Substitutions in a nanobody against a Lysinibacillus peptidylprolyl isomerase

The target is a peptidylprolyl isomerase from Lysinibacillus: MKKLLFFMFFTVFLFTACHSSTLSITEIEVVPDKVQKAMDEKSTLQLLNVVDQDVSYIVFRSKGTVTVDLETQNNTITIKLDVTNEQDNAIKQHVYKLTLEPHHDTIDIQINGKSTSIDLVTGI

The starting binder is a nanobody of 124 residues: QVQLQESGGGLVQAGGSLRLSCAASGRTRNIKVMGWFRQAPGKEREFVAAVKLRSGSTYYADSVKGRFTISRDNAKNTVFLQMNSLKPEDTAVYYCAGVVFAVRLSDPRHWAYWGKGTQVTVSS

Structure prediction before any mutation:
């Protein structure tokens, strides 16, 4: 693609040929139907893994302001959630889309620097 | 639409050996960790062993280290549990389990796919 990229701008992409899954995390506002149906409303922290795609979703319910970052080491992805301003009593739902590279086989989630137990892992 | 099928259970005398197999079928492309749990009557399901399918890294509960060996055949989507020096306390239903990502291997809530189990009975 990068070598074919220029050619394919003008033609129908016969393949989604650019196989360049890049590790990323993005908060999403519009939640896909399959994710919404699989959400557990009682979970504070849920990981939803798409079994035949390199995509996962994280649902986190928290008071306050939440920011997200990620780090990698070897085959481990670490998702870093930082929660501040917890005086706000309203619990907010945050949904993150995690795009994965194929070699990662381990996820750790930290809240404010501390590894945190995931309440539920769901295959979708 | 992931199916895990155990085989190889049975009755064996203490000191004997059994080899369990678990074949994965269906949409297995992104399953990256497989393992074994066991459940004796009246007890909670407990972690036995796991293998990361890409790296081959293995993990064992302390109670089985040195006696049990987990292995995989990725071409056949199959994992094995070789159980040597069996003891009556190893008597349990053994469940194959699978997940896209390792989180905490000893936590059954972090495994997405489960077989129906195969009985292992170790007589004195």
């Amino acid at each position: 693609m990068k070598k074919l990229l220029f050619f394919m701008f003008f033609t129908v992409f016969l393949f989604t040929a650019c196989h360049s899954s890049t590790l990323s995390i993005t908060e999403i506002e519009v939640v896909p139907d399959k994710v919404q149906k699989a959400m557990d409303e009682k979970s504070t922290l849920q990981l939803l893994n798409v079994v035949d795609q390199d995509v996962s979703y994280i649902v986190f319910r928290s008071k306050g302001t939440v920011t997200v970052d990620l780090e990698t080491q070897n085959n481990t992805i670490t998702i870093k959630l930082d929660v501040t301003n917890e005086q706000d009593n309203a619990i907010k739902q945050h949904v993150y889309k995690l795009t994965l590279e194929p070699h990662h086989d381990t996820i750790d989630i930290q809240i404010n620097g501390k590894s945190t137990s995931i309440d539920l892992v769901t295959g979708i | 639409q992931v199916q895990l099928q155990e085989s190889g259970g049975g009755l064996v005398q203490a000191g004997g050996s059994l080899r369990l197999s678990c074949a994965a079928s269906g949409r297995t492309r992104n399953i990256k960790v497989m393992g074994w749990f066991r459940q004796a009557p009246g007890k909670e399901r407990e972690f036995v062993a796991a293998v990361k399918l890409r790296s081959g890294s293995t993990y064992y509960a302390d109670s089985v280290k040195g006696r049990f060996t987990i292995s995989r055949d990725n071409a056949k989507n199959t994992v094995f549990l070789q159980m040597n020096s069996l003891k009556p306390e190893d008597t349990a239903v053994y469940y194959c389990a699978g997940v896209v990502f390792a989180v905490r291997l000893s936590d059954p809530r972090h495994w997405a796919y489960w077989g129906k189990g195969t009985q292992v009975t170790v007589s004195s």

Residues are numbered sequentially along each chain, not by an antibody scheme. All structures and binding effects here are model predictions, and experiments might show something different.

The site combines strands, including target N49, T106, I107 and V121 to G123, with loops that carry the acidic D52, D54 and D105. In the binder's CDR1, R27 and R29 form salt bridges with target D52 and D54, while K52 in CDR2 pairs with target D105. In CDR3, F101 lies against target L100 and I107, A102 pairs its backbone with target D105 and I107, H110 meets target I118 and V121, and Y113 rests on target V51 and G123. Each variant is made from the best design so far, the incumbent, and compared with it.

For R to Q at position 27 with R to S at position 54, the model expects binding to hold. Q27 replaces the salt bridge to target D52 with a hydrogen bond, and S54 gives up the contact with target H103. Neither arginine seems essential here, but the starting design remains the incumbent.

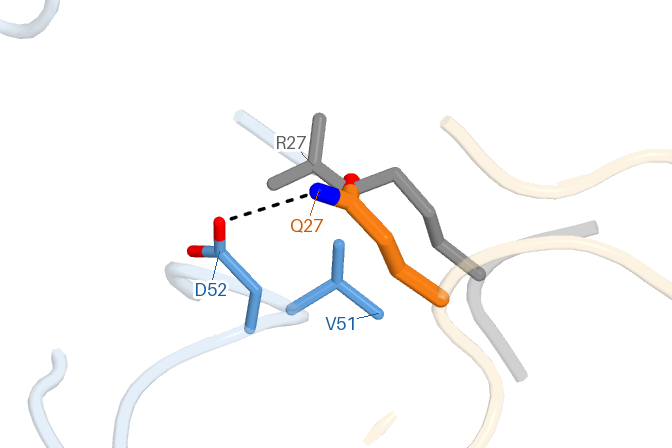
R to Q at position 27 near target V51 and D52, with the old side chain gray, the new one orange and target residues blue. The close-ups each come from a single predicted structure, whose polar contacts are dashed; the text follows the consensus of the predictions, so the two can differ.

Upon V to I at position 33 and A to S at position 102, the complex is predicted to form more readily. The longer I33 packs against target D105, which valine only grazed. S102 keeps the backbone pairing and adds hydrogen bonds to target T106 and the D105 backbone. Either substitution could be responsible, and both are carried forward.

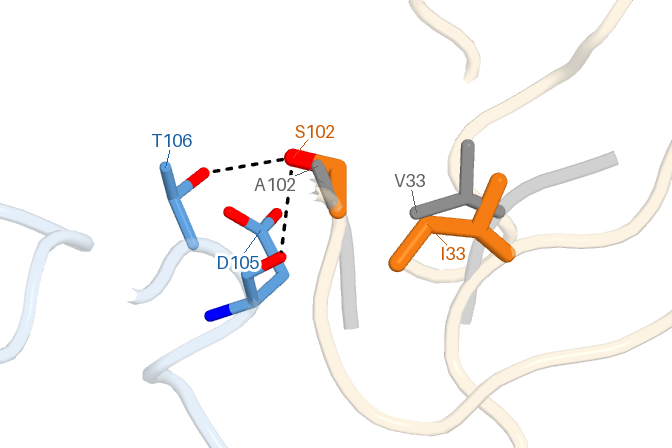
A to S at position 102 and V to I at position 33, beside target D105 and T106.

In the variant with Y to R at position 113, predicted recognition of the target is far poorer than in the incumbent. The incumbent's Y113 lies on target V51 and G123 and hydrogen bonds to the backbone of N49 and I124. With arginine, no reliable complex emerges. A flexible, charged chain is probably a poor substitute for the ring, and tyrosine stays.

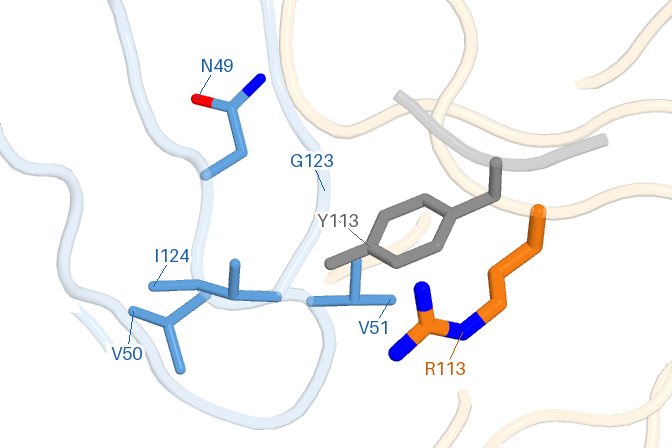
Y to R at position 113, with target N49, V51, G123 and I124.

Binding is next evaluated for N to S at position 30, which hurts it in the model. N30 touches target V51 and hydrogen bonds to its backbone and to target D54. The shorter serine bonds to the target V50 backbone instead, and binder I33, A112 and Y113 also lose contacts. The incumbent stands.

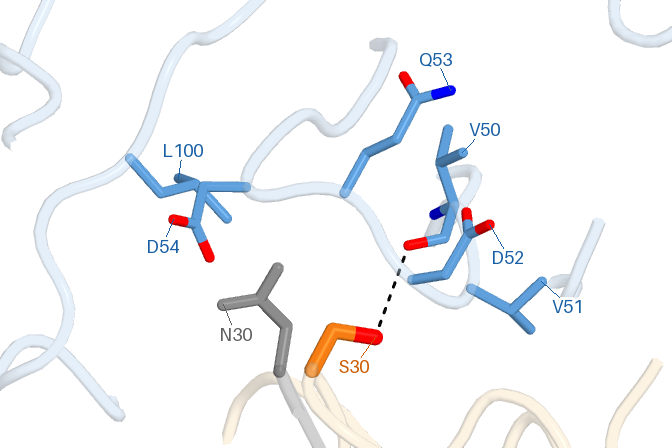
N to S at position 30, with target V50 to D54 and L100.

The predicted binding call for R to Y at position 29 with N to F at position 30 is a large loss. Both the salt bridge and the hydrogen bond to target D54 disappear. F30 does lie against target V51 and D52, but aromatic packing apparently cannot replace polar partners for this acidic loop. Neither substitution is kept.

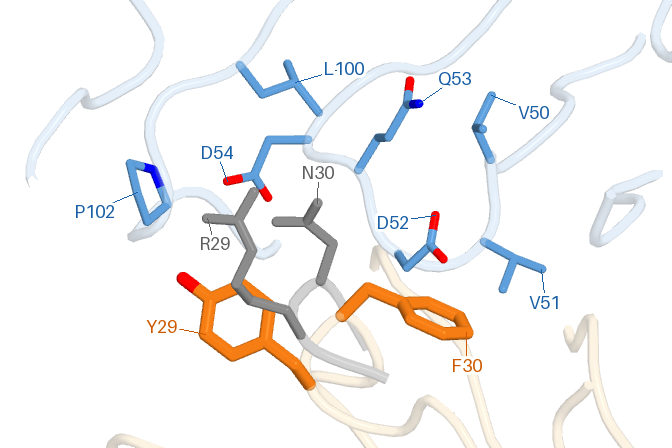
N to F at position 30 and R to Y at position 29, near target V51, D52, D54 and P102.

For Y to N at position 113, the model expects binding to fall sharply. Asparagine only brushes target V51 and makes none of the tyrosine's hydrogen bonds to the target backbone. Polarity without the ring's reach and surface seems insufficient, and the variant is dropped.

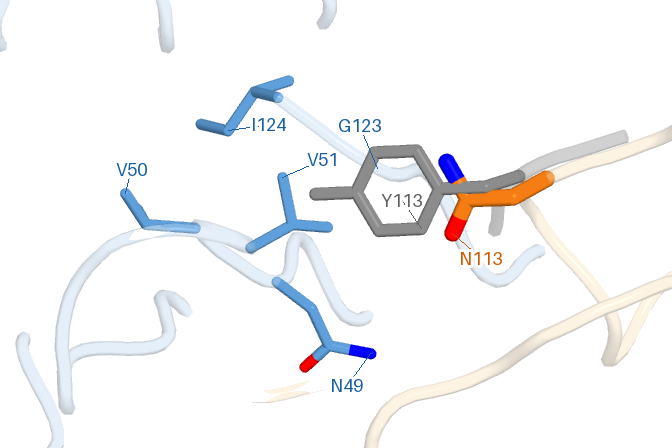
Y to N at position 113, with target N49, V51, G123 and I124.

Upon I to Q at position 33 and K to R at position 52, the modelled complex forms far less readily. Q33 loses most of the contact with target D105. R52 keeps the salt bridge to that aspartate and the hydrogen bond to target T106, but lacks the lysine's packing. This pair alone cannot apportion the loss, and the incumbent is unchanged.

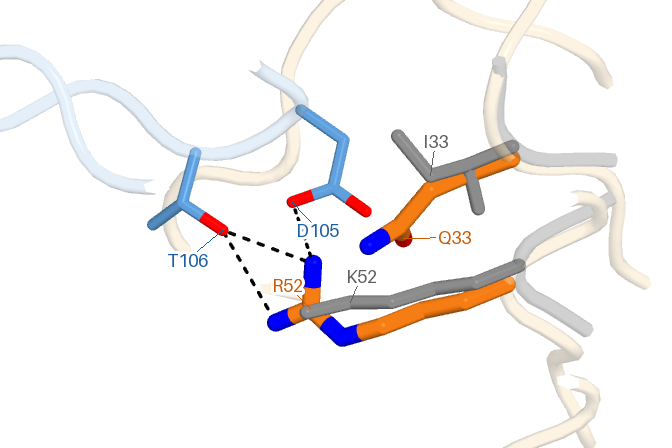
K to R at position 52 and I to Q at position 33, beside target D105 and T106.

With R to N at position 29 and H to Y at position 110, computed recognition is far poorer than in the incumbent. The substitutions remove the charge that pairs with target D54 and the histidine that sits on target I118 and V121. The model cannot place this binder with confidence, so its new contacts are unknown, and it is set aside.

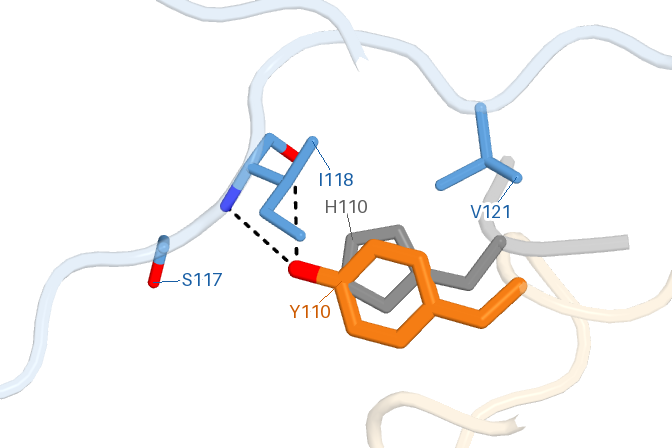
H to Y at position 110, with target S117, I118 and V121.

Evaluated together, I to T at position 31 and Y to T at position 113 badly hurt predicted binding. No dependable binding arrangement is found. Since I31 only skims target V51 while Y113 is closely engaged, the missing tyrosine is the likelier cause, though this variant does not isolate it. Both substitutions are discarded.

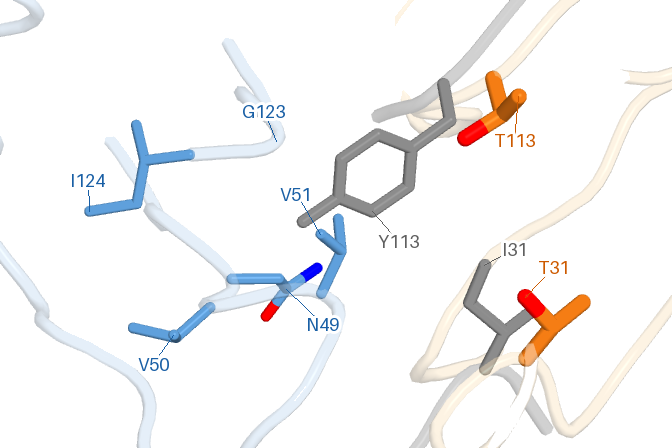
Y to T at position 113 and I to T at position 31, near target N49, V51, G123 and I124.

The computed binding call for K to R at position 52 alone is a gain. Arginine keeps the lysine's contacts with target D105 and T106 and adds a hydrogen bond to the D105 backbone, plausibly because its broad guanidinium group offers more donors. This variant becomes the incumbent. It also points to Q33 as the trouble in the earlier pair, showing how one substitution can mask another's benefit.

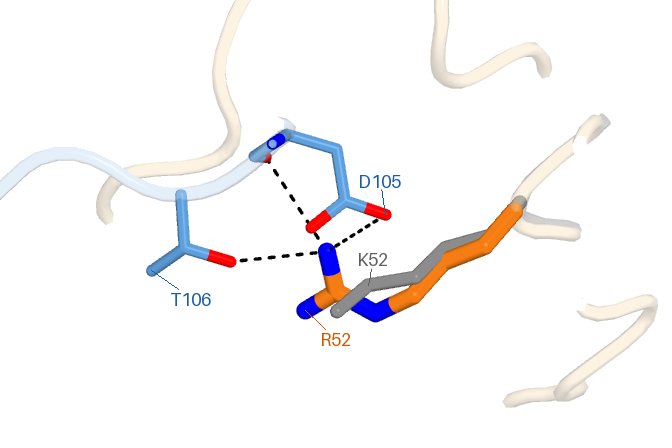
K to R at position 52, beside target D105 and T106.

For I to L at position 33 with R to K at position 54, the model expects binding to fall steeply. L33 loses steady contact with target D105, as does K54 with target H103, and binder K32 loosens its hold on the same loop. Both substitutions preserve chemical class, so side-chain shape may be what matters. The incumbent stays.

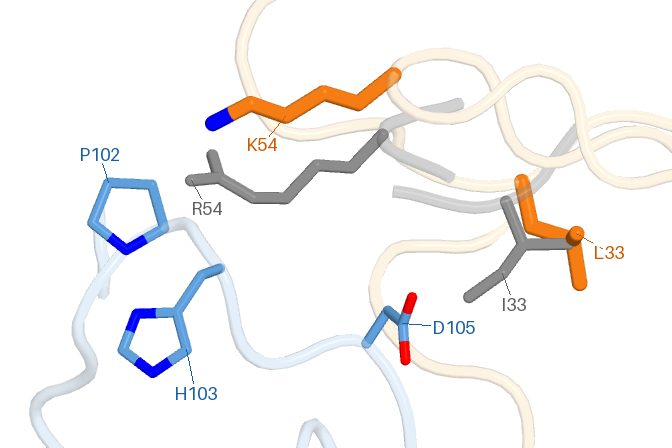
R to K at position 54 and I to L at position 33, near target P102, H103 and D105.

Upon V to T at position 99 and V to F at position 100, both in CDR3, the complex is expected to form much less readily. V100 lies against target N49 and L100 and hydrogen bonds to N49 through its backbone. F100 loses that bond and trades target L100 for G123, while binder N30 loses its contacts. The bulky ring may displace the neighboring loop, though T99 could contribute. Neither is retained.

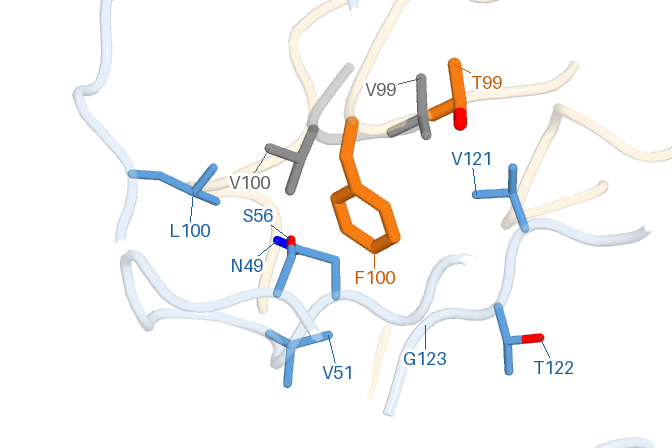
V to F at position 100 and V to T at position 99, near target N49, L100, V121 and G123.

With N to S at position 30, now on the incumbent carrying R52, predicted recognition is far poorer. Serine still touches target V51 and hydrogen bonds to target D54, losing only the packing against target L100. So small a change does not readily explain so large a drop. The variant is not adopted.

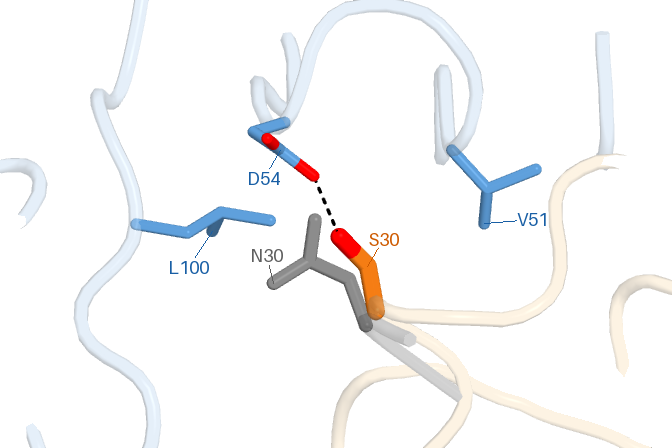
N to S at position 30, with target V51, D54 and L100.

Binding is evaluated for I to Y at position 31 with S to N at position 102, which hurts it greatly in the model. Y31 gains contact with target V51, but N102 loses the backbone pairing with target I107 and the hydrogen bond to target T106. A larger side chain may not fit where the backbones run so close. The incumbent holds.

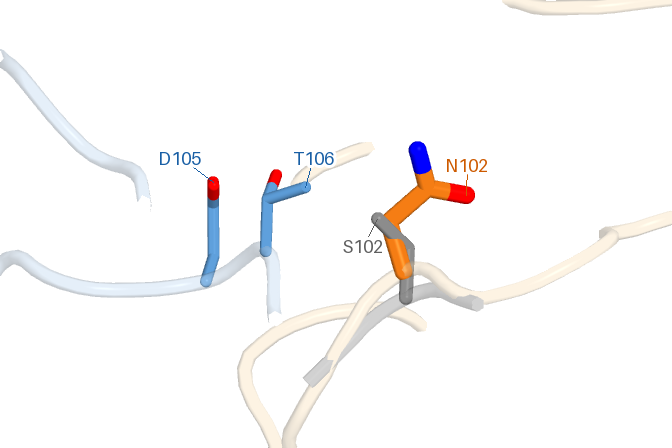
S to N at position 102, beside target D105 and T106.

The predicted binding call for H to Y at position 110 alone is a large loss. Histidine hydrogen bonds to the target I118 backbone and rests on target V121, whereas tyrosine yields no trustworthy complex. The longer ring probably cannot reproduce that geometry, which may also account for the earlier pair containing it. H110 stays.

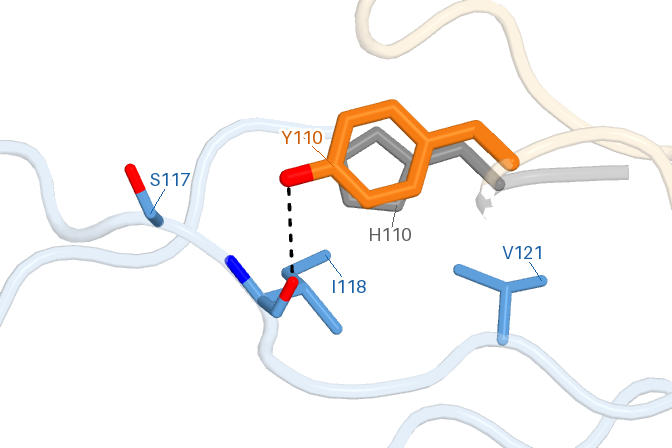
H to Y at position 110, near target S117, I118 and V121.

For R to F at position 52 with W to I at position 111, the model expects binding to fall heavily, and it cannot settle on a placement. Phenylalanine can supply neither the salt bridge nor the hydrogen bonds to target D105 and T106. W111 hardly reaches target V121 but might support the shape of CDR3, so either substitution could matter. Both are rejected.

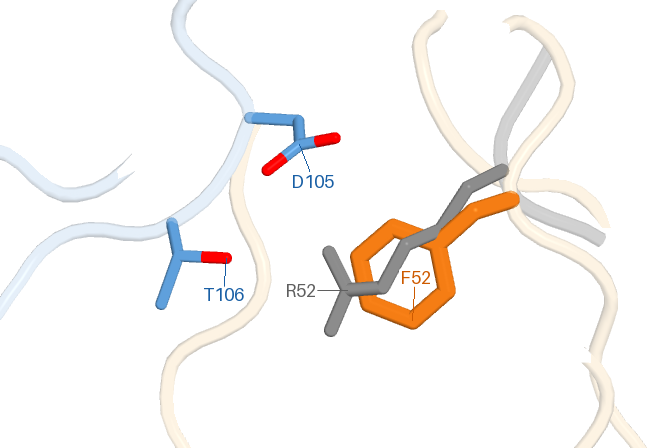
R to F at position 52, beside target D105 and T106.

Upon N to S at position 30 and S to G at position 102, the complex is predicted to form more readily. S30 contacts target V51 and D54, and G102 gives up the serine's extra hydrogen bonds while keeping the backbone pairing with target D105 and I107. Because S30 alone does much worse on the same incumbent, glycine makes the difference in this setting. The contacts do not show why, though its flexibility may ease the pairing. This variant becomes the incumbent.

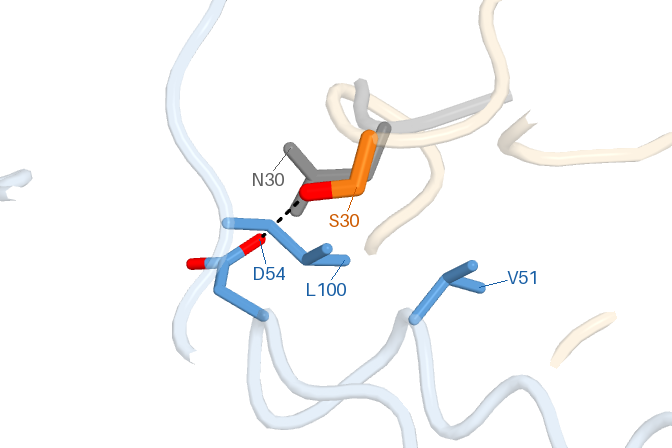
N to S at position 30, near target V51, D54 and L100.

In the variant with R to T at position 109 and Y to G at position 113, computed recognition is far poorer than in the incumbent. G113 retains only a glancing contact with target V51. The backbone pairing at binder position 109 slides from target V121 to G123, and binder K32 and V100 lose hydrogen bonds, suggesting a shifted interface. Neither substitution is kept.

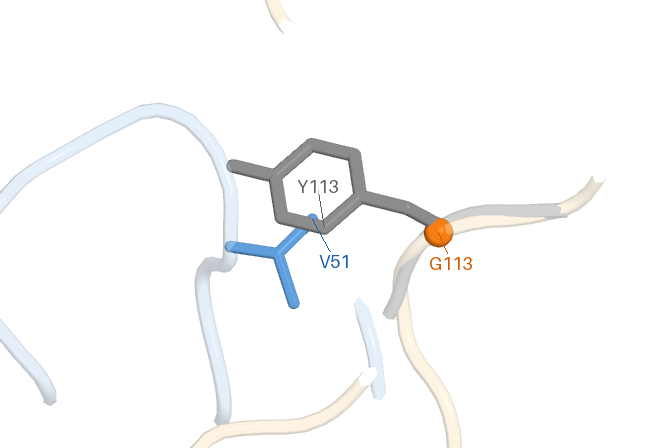
Y to G at position 113 near target V51, with the old binder laid onto the new pose.

The best design overall carries N to S at position 30, V to I at position 33, K to R at position 52 and A to G at position 102. It is predicted to bind far better than the start, with a confidently modelled interface.

Its sequence is: QVQLQESGGGLVQAGGSLRLSCAASGRTRSIKIMGWFRQAPGKEREFVAAVRLRSGSTYYADSVKGRFTISRDNAKNTVFLQMNSLKPEDTAVYYCAGVVFGVRLSDPRHWAYWGKGTQVTVSS

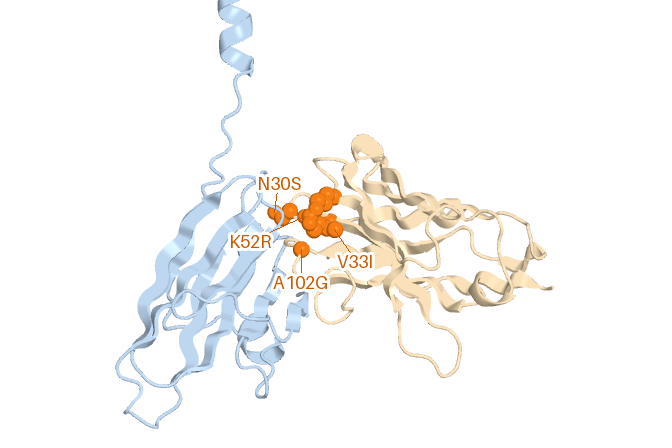
The whole final complex, with the target pale blue, the binder pale orange and side chains that differ from the start as orange spheres.

The predictions favor a binder whose CDR3 lies backbone to backbone with the target. Position 102 does best with a small residue, and serine and glycine each appear in an improved variant. Beside it, V100 and F101 cover a largely hydrophobic patch around target L100, although F101 is never varied. The clearest preferences are for histidine at position 110 and tyrosine at position 113, rings that combine packing with hydrogen bonds to the target backbone.

Around the acidic loops, the predictions favor positive charges and hydrogen-bond donors. Binder R52 engages target D105 and T106, with I33 packed alongside, while binder R29 and a small polar residue at position 30 face target D54. Serine at position 30 is favored only together with G102. The model disfavors every tested replacement of H110 or Y113. With less certainty, since the evidence comes from paired substitutions, it also disfavors aromatic residues at positions 29, 30, 52 and 100, glutamine or leucine at position 33, and asparagine at position 102.